User: What surface does this nanobody cover on its target, the bacterial toluene tolerance protein?

Target: MISNYHRRMIMKRTLICLTAFGLLLSSGVQAMPGYGHSPAYRGGAATMQQEVGPGMILREGVTKLLKFMRQSDQQNPQKIAAFLETEIAPYFDFDYMADWAAGPMKRYMTEQQKAELGQQVKELLLGTLAKRLGDYNNQDVRFYRPRSSGRNEVKVRVGILQAGGYPANIDFRFYRSESGWKVFDVAANGNSALAYYRQHFSSKMRSQSPNRGYRR

Starting nanobody: DVQLVESGGGLVQPGGSLRLSCAYSGSTYSIFYVDWYRQAPGKERELVAGIYLYSVSGADSTNYADSVKGRFTISRDSAKNTVYLQMNSLKPEDTAVYYCNAHDPDFASPKNYWGQGTQVTVSS

Predicted starting complex, target first:
Amino acid sequence: MISNYHRRMIMKRTLICLTAFGLLLSSGVQAMPGYGHSPAYRGGAATMQQEVGPGMILREGVTKLLKFMRQSDQQNPQKIAAFLETEIAPYFDFDYMADWAAGPMKRYMTEQQKAELGQQVKELLLGTLAKRLGDYNNQDVRFYRPRSSGRNEVKVRVGILQAGGYPANIDFRFYRSESGWKVFDVAANGNSALAYYRQHFSSKMRSQSPNRGYRR
Amino acid sequence: DVQLVESGGGLVQPGGSLRLSCAYSGSTYSIFYVDWYRQAPGKERELVAGIYLYSVSGADSTNYADSVKGRFTISRDSAKNTVYLQMNSLKPEDTAVYYCNAHDPDFASPKNYWGQGTQVTVSS
Repeated sequence: MISNYHRRMIMKRTLICLTAFGLLLSSGVQAMPGYGHSPAYRGGAATMQQEVGPGMILREGVTKLLKFMRQSDQQNPQKIAAFLETEIAPYFDFDYMADWAAGPMKRYMTEQQKAELGQQVKELLLGTLAKRLGDYNNQDVRFYRPRSSGRNEVKVRVGILQAGGYPANIDFRFYRSESGWKVFDVAANGNSALAYYRQHFSSKMRSQSPNRGYRR
Repeated sequence: DVQLVESGGGLVQPGGSLRLSCAYSGSTYSIFYVDWYRQAPGKERELVAGIYLYSVSGADSTNYADSVKGRFTISRDSAKNTVYLQMNSLKPEDTAVYYCNAHDPDFASPKNYWGQGTQVTVSS
């Protein structure tokens, strides 16, 4: 009985974290009059002055997500899946995330196996989010100032405000790819999605057939 | 909380068929994917088949152990909150206790639920 109570509390925090995780919607960001020109920095590259930074990407994604969640049919997973595929997936670097999740095993993987892992990471991440979007309860969201965490990495924190308590914090880690800023990790209460996926897929691959078709 | 109830096990002759069911109830919105495992006497528990209850591509994503590919089919009926394992062309080596495992792979707070198991015996 006590463990069931803890599981319910953990699920509530998980639901809140996953709900905020869907804030990464800016796959089709149009320049808006107020901030379509926000540079991440001013160094040396004139073309970079037009790039939307991670902080603005996150804000725009949150706005789209909140509008969708107010309209959402929580019993319509197909509508939620279409929204996530169209509006959220392009801002993630799932191939980069899959490379991380493979860890040491990547040296034994073919390119096709790596691509399949990338698709599995995408399905797991967006599927978890789709499932959690139906549980959003109109909590208020606080955005924190983006912080550099390396030459090509920016962390943006979002706080989900809860009645009678402290905000639940979610960290989005952005990395600078050739096509712009991309999310490659999400952390809640210090727990990294990438670390979890590495453990999850390693465990699952050990439980399945490790021969990858050699025994057919 | 989520509760899992397996059913459909029994005694069957080699070459026969059985359909196992895993009915889930409770906070079912927490169920993200379901695996079937089996454990034969004196052996370790092994994954048999799995199904994601949600796919961004719009099609169910399934996987199978090599030893059961082509003979076993995993499927679901979301209206009944049930996952099925159709087992055809059964062999004596398929004899085991079959377990349903449902989980939410939320990285911040993963949850796992196990059923009690159902015995499958393939014998002449």

Advisor: It covers a mostly helical face, where the target's L124 and Y196 lie among charged residues such as E123 and K131. All structures and binding effects here are computed predictions, not laboratory measurements. Numbering runs sequentially along each chain, without an antibody scheme. Each trial alters the template, meaning the best binder so far.

User: True or false: Y52F changes binding very little.

Advisor: True, as predicted, so the template stays. This CDR2 ring rests against target L124 with or without its hydroxyl, and also meets E123 in a shifted pose.

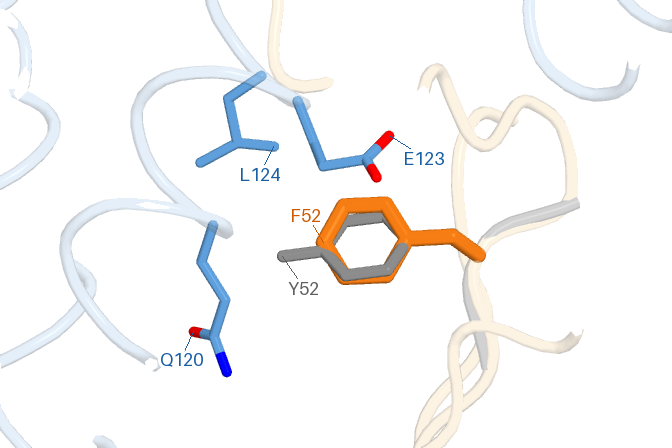
Y52F beside target Q120, E123 and L124, with the old binder laid onto the new pose, the old side chain gray, the new orange and target residues blue. In every panel, a dashed line is a polar contact in that particular model; the discussion ignores those that don't recur across predictions.

User: True or false: D106E strengthens binding.

Advisor: False; predicted binding weakens, and the substitution is dropped. In CDR3, D106 touches target T14. Glutamate keeps the charge and adds length, but the variant has no reliable pose to explain the loss.

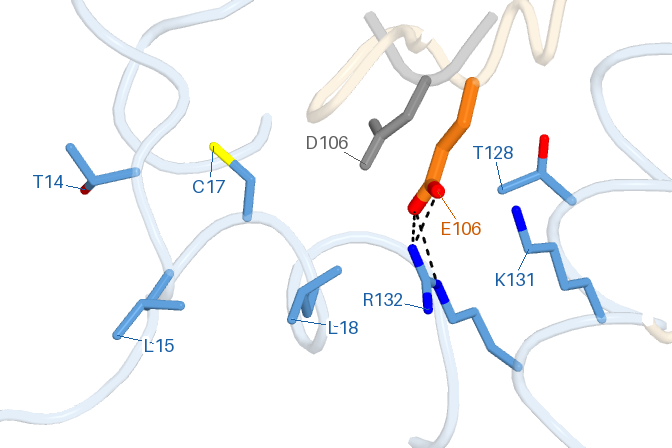
D106E with target T14, T128, K131 and R132.

User: Does Y113Q enhance binding?

Advisor: No, modelled binding is about the same, and the template stands. Neither side chain at this CDR3 position makes lasting contact with the target.

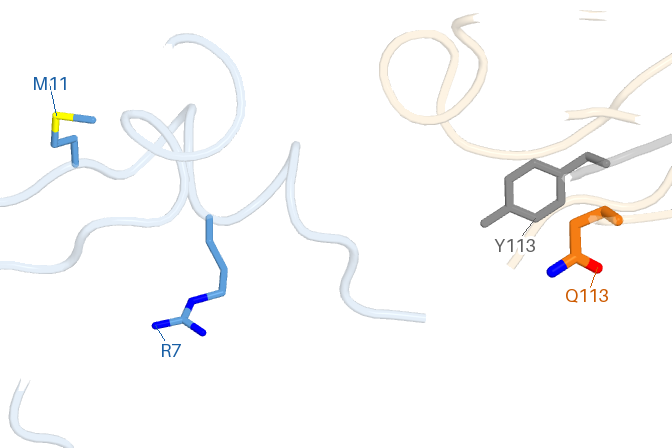
Y113Q with target R7 and M11.

User: Say whether F32N/Y52F/P105L raises binding.

Advisor: It does, by a large predicted margin, and becomes the template. In CDR3, L105 keeps proline's contacts with target L124 and Y196 and adds H200, plausibly filling that surface better. CDR1 residue 32 moves from target G127 and T128 to L124, while F52 lies against target Q120, E123 and L124. Y52F alone changes little, but the gain cannot be assigned to any one substitution.

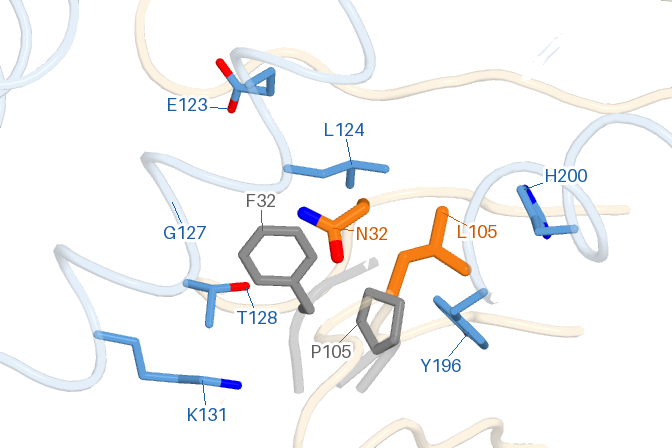
P105L and F32N with target L124, T128, Y196 and H200.

User: How does D35P/F52M/L53M alter recognition of the target?

Advisor: Predicted recognition worsens greatly, so none is kept. In CDR1, proline removes D35's salt bridge to target K204. In CDR2, M52 retains only target L124, and M53 loses leucine's faint contact with E123. Lost charge pairing and lost ring packing may both contribute.

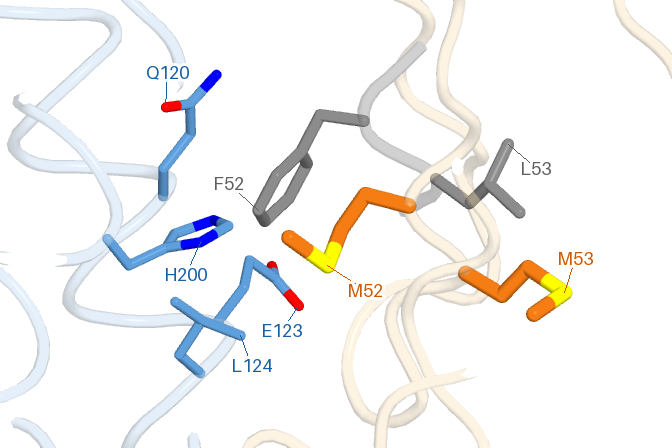
F52M and L53M with target Q120, E123 and L124.

User: With Y33R, would the binder hold on more firmly?

Advisor: No, far less firmly by prediction, so Y33 stays. This CDR1 ring leans on target K204. Arginine could bring like charges together, though the variant's pose is too uncertain to confirm that.

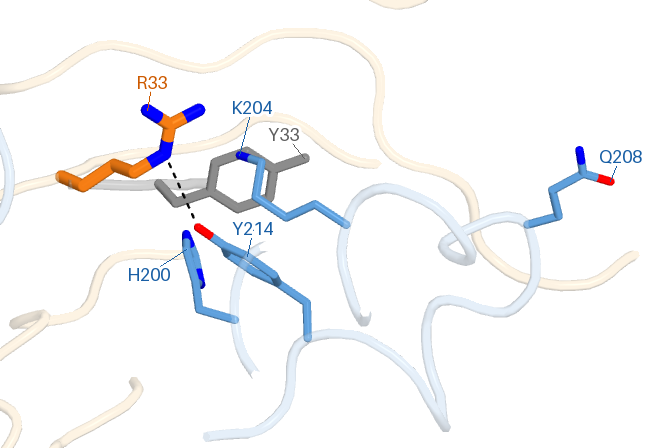
Y33R with target H200, K204 and Q208.

User: True or false: F107S makes little difference to binding.

Advisor: False; computed binding deteriorates sharply, and F107 remains. This CDR3 ring nestles among target L125, V186, A187, A188, A193 and Y196. Small, polar serine probably leaves that hydrophobic pocket empty, and the variant cannot be placed reliably.

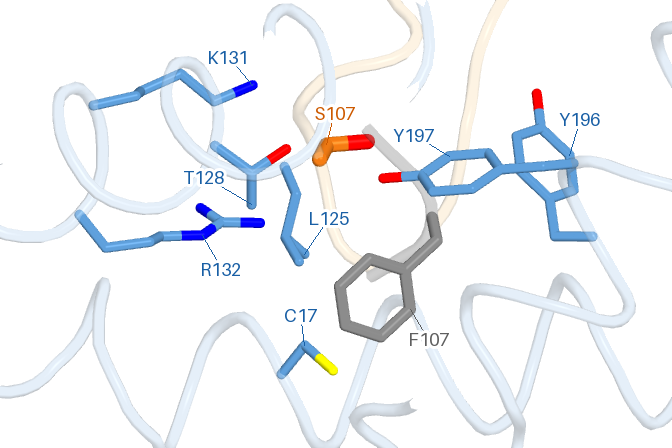
F107S laid onto the earlier pose, with target L125, Y196 and Y197.

User: True or false: Y54K/V56T/D106N strengthens binding.

Advisor: False; predicted binding gets much weaker, and the template stays. In CDR2, K54 keeps target E123 but loses tyrosine's contacts with Q119 and Q120. T56 trades target A81 for a hydrogen bond to E123, while binder S55 loses one. N106 gives up aspartate's salt bridges to target K131 and R132, a plausible cost that this trial does not isolate.

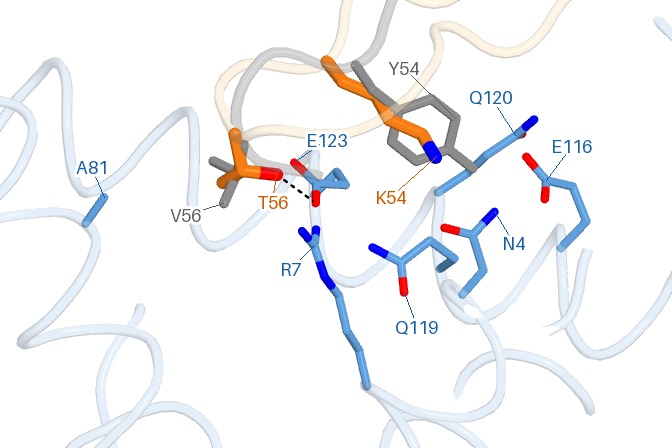
Y54K and V56T with target A81, Q119, Q120 and E123.

User: Does S30N/F52L/F107Y enhance binding?

Advisor: No, it greatly reduces modelled binding and is discarded. In the template, CDR1's S30 only grazes target K131, whereas both phenylalanines pack extensively. Removing one ring or pushing a hydroxyl into the other's pocket could hurt, but no dependable pose shows which.

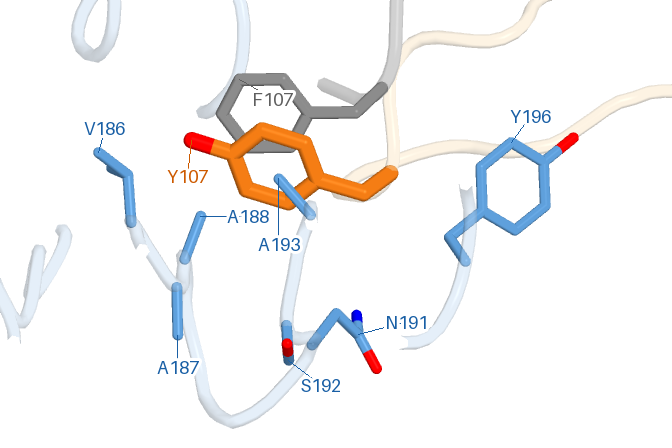
F107Y with target V186, A188, A193 and Y196.

User: Say whether A108L raises binding.

Advisor: It does in the prediction, and joins the template. In CDR3, alanine hardly reaches target R132, while leucine rests on both T128 and R132, suggesting useful extra packing. As the pose shifts, binder D106 gains a hydrogen bond to target T128, and F107 reaches target N191.

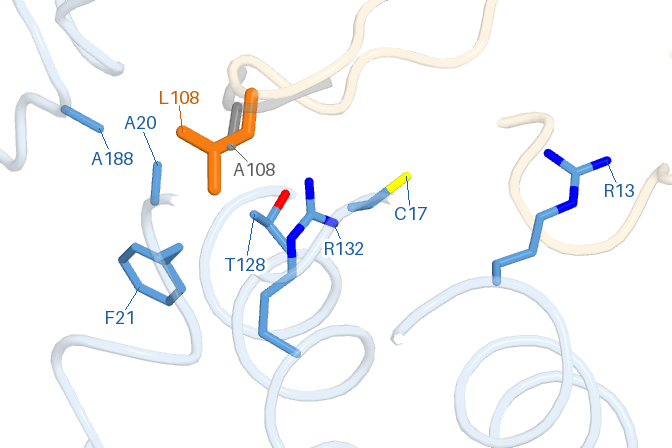
A108L with target T128, R132 and A188.

User: How does S30R alter recognition?

Advisor: Predicted recognition is essentially unchanged, so S30 stays. Serine just brushes target K131 and arginine finds no steady partner, which fits a position at the edge of the interface.

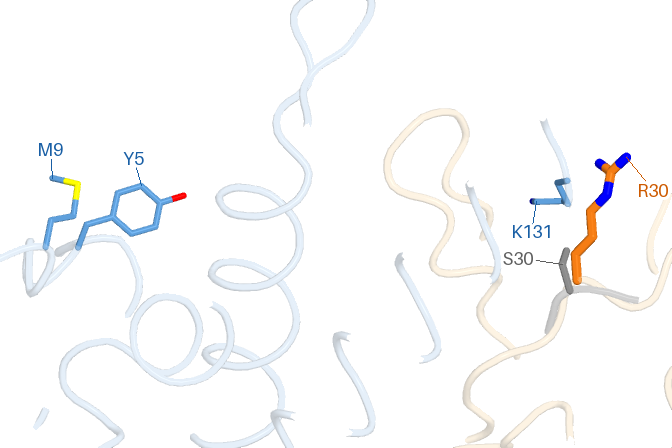
S30R with target Y5, M9 and K131.

User: Would S55L give the binder a firmer hold?

Advisor: No, the expected hold is weaker, and S55 is retained. This CDR2 serine hydrogen-bonds to target E123 through both backbone and side chain. Leucine keeps only the backbone bond, so the missing hydroxyl probably matters, although contacts elsewhere also rearrange.

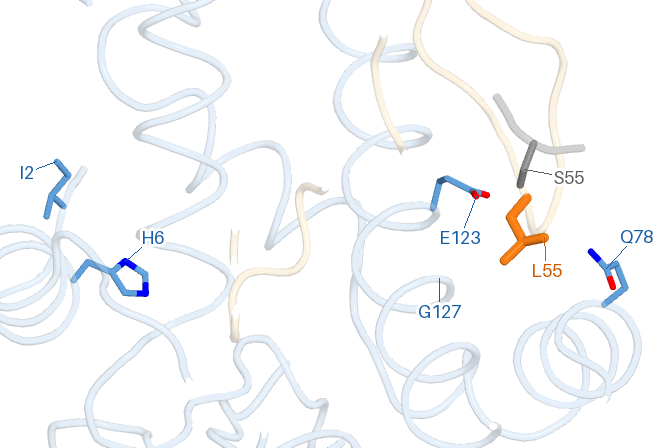
S55L with target E123 and G127.

User: True or false: D106N alone changes binding very little.

Advisor: False; predicted binding deteriorates, so D106 stays. Aspartate forms salt bridges with target K131 and R132 and a hydrogen bond with T128. Asparagine, similar in size but neutral, merely skims all three, which points to the charge as important.

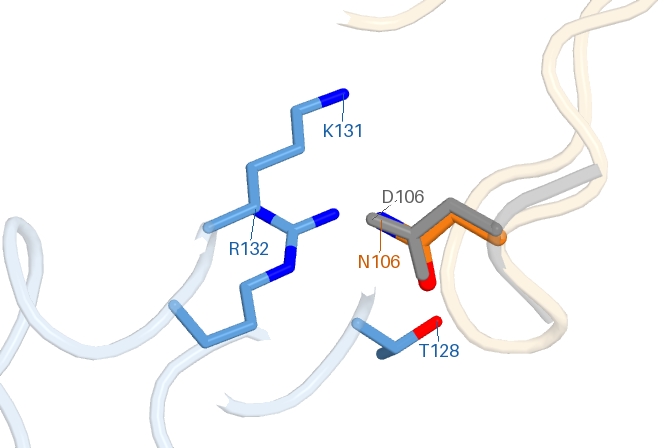
D106N with target T128, K131 and R132.

User: True or false: Y54S strengthens binding.

Advisor: True, computed binding improves, and S54 enters the template. Tyrosine's packing against target Q119, Q120 and E123 gives way to a hydrogen bond with E123 as the pose shifts. A small hydroxyl donor may suit this polar patch better than a bulky ring.

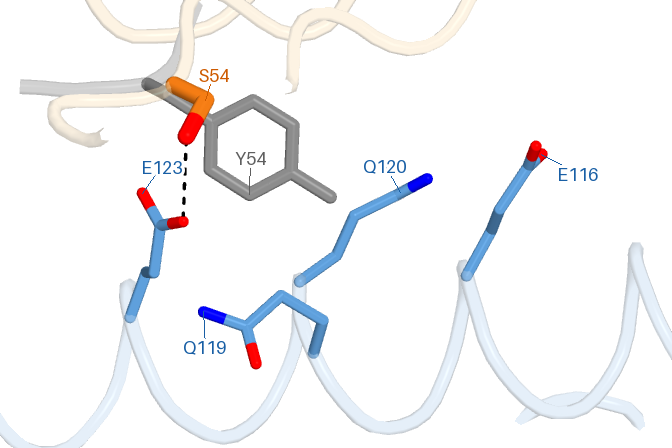
Y54S with target Q119, Q120 and E123.

User: Does N32S/S54Y/N112S enhance binding?

Advisor: No, predicted binding falls steeply, and the template stands. S32 scarcely reaches target L124, where asparagine packs, and Y54 swaps the hydrogen bond to target E123 for packing. CDR3 residue 112 has no steady contact either way. Undoing Y54S probably explains part of the loss.

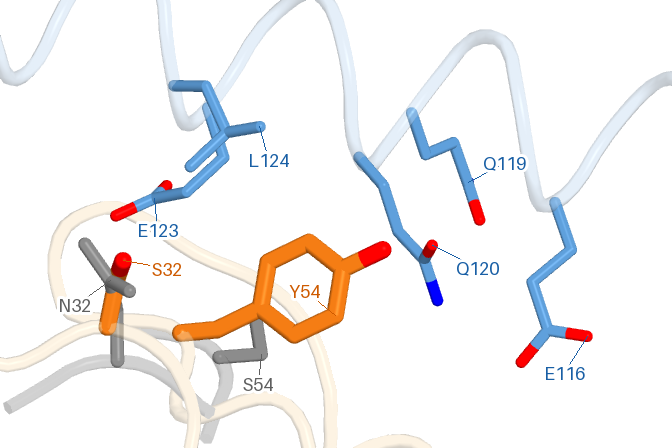
S54Y and N32S with target Q119, E123 and L124.

User: Say whether F52W/D104S/S109G raises binding.

Advisor: It doesn't; modelled binding is far lower, and none carries forward. Tryptophan may crowd F52's site on target Q120, E123 and L124. In CDR3, D104S removes the charge that pairs with target K131, while S109 has only a glancing contact with target R132 to lose. Without a trustworthy pose, the cause stays open.

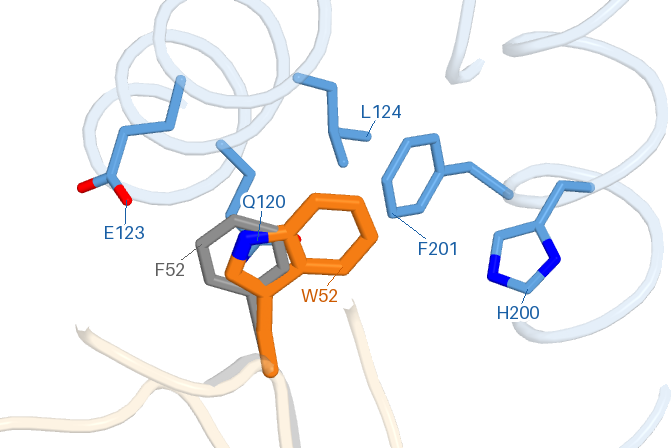
F52W laid onto the earlier pose, with target Q120, E123 and L124.

User: How does Y33F/F107R/L108I alter recognition?

Advisor: Predicted recognition is far worse, so the template stays. The binder docks differently: residue 33 leaves target H200 and K204 for target P104 and Y108, and binder residue 108 leaves target T128 and R132 for Y196 and Q199. R107 only grazes target Q199. A charge probably suits F107's pocket poorly, though the three effects are entangled.

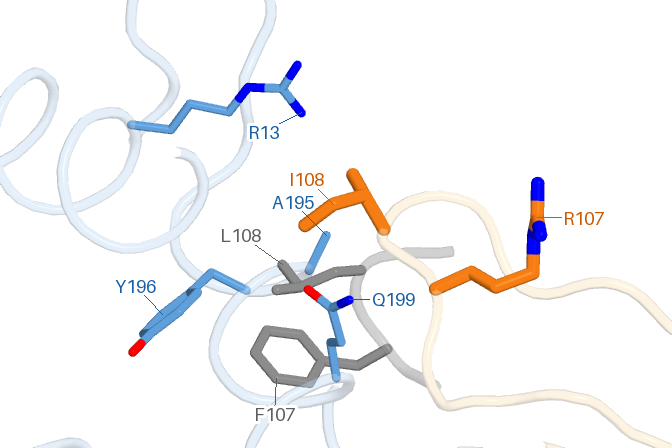
F107R and L108I with target Y196 and Q199, the old binder laid onto the new pose.

User: With F52E/S54R/P110E, would the binder hold on more firmly?

Advisor: No, much less firmly by prediction, and the set is dropped. In a different pose, E52 loses the ring's packing and sits near target E116, where like charges may repel. R54 forms a salt bridge with target E116 but loses serine's hydrogen bond to E123. CDR3's E110 keeps proline's contact with target Y196 and adds a hydrogen bond, apparently too little compensation.

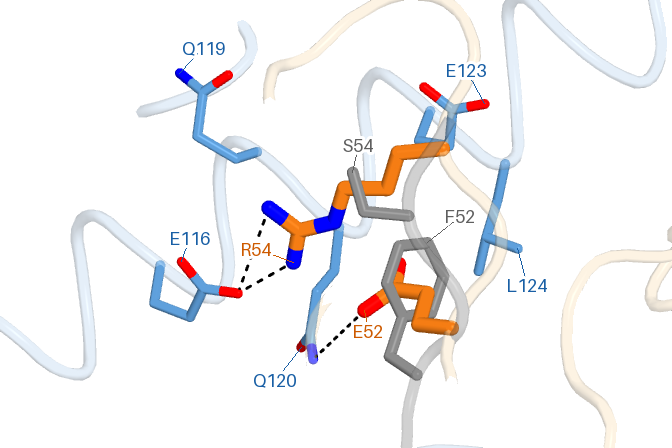
F52E and S54R with target E116, Q120, E123 and L124.

User: Which design comes out best, and what does this target want from a binder?

Advisor: The best carries F32N/Y52F/Y54S/P105L/A108L and is predicted to bind far better than the start.

Its sequence: DVQLVESGGGLVQPGGSLRLSCAYSGSTYSINYVDWYRQAPGKERELVAGIFLSSVSGADSTNYADSVKGRFTISRDSAKNTVYLQMNSLKPEDTAVYYCNAHDLDFLSPKNYWGQGTQVTVSS

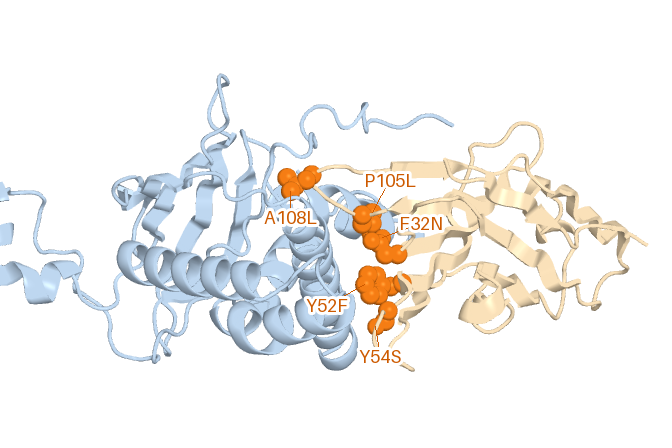
The whole final complex, with the target pale blue, the binder pale orange and side chains that differ from the start as orange spheres.

The predictions favor a hydrophobic core in CDR3: F107 in the pocket lined by target L125, V186, A193 and Y196, and leucine at 108 against target T128 and R132. Binder N32, F52 and L105 gather around target L124, though their benefit is seen only as a group.

Around that core, they favor matched polar partners: aspartate at 106 facing target K131 and R132, serines at 54 and 55 bonding to target E123, and tyrosine at 33 against target H200 and K204. Binder D35 and D104 pair with target K204 and K131, but neither is tested alone.

They disfavor serine at 107, arginine at 33, leucine at 55, and lengthening or neutralizing D106. Tyrosine or arginine at 107 and replacements for F52 also fare badly, though always alongside other substitutions. The changes tried at peripheral positions 30 and 113 offer no predicted gain.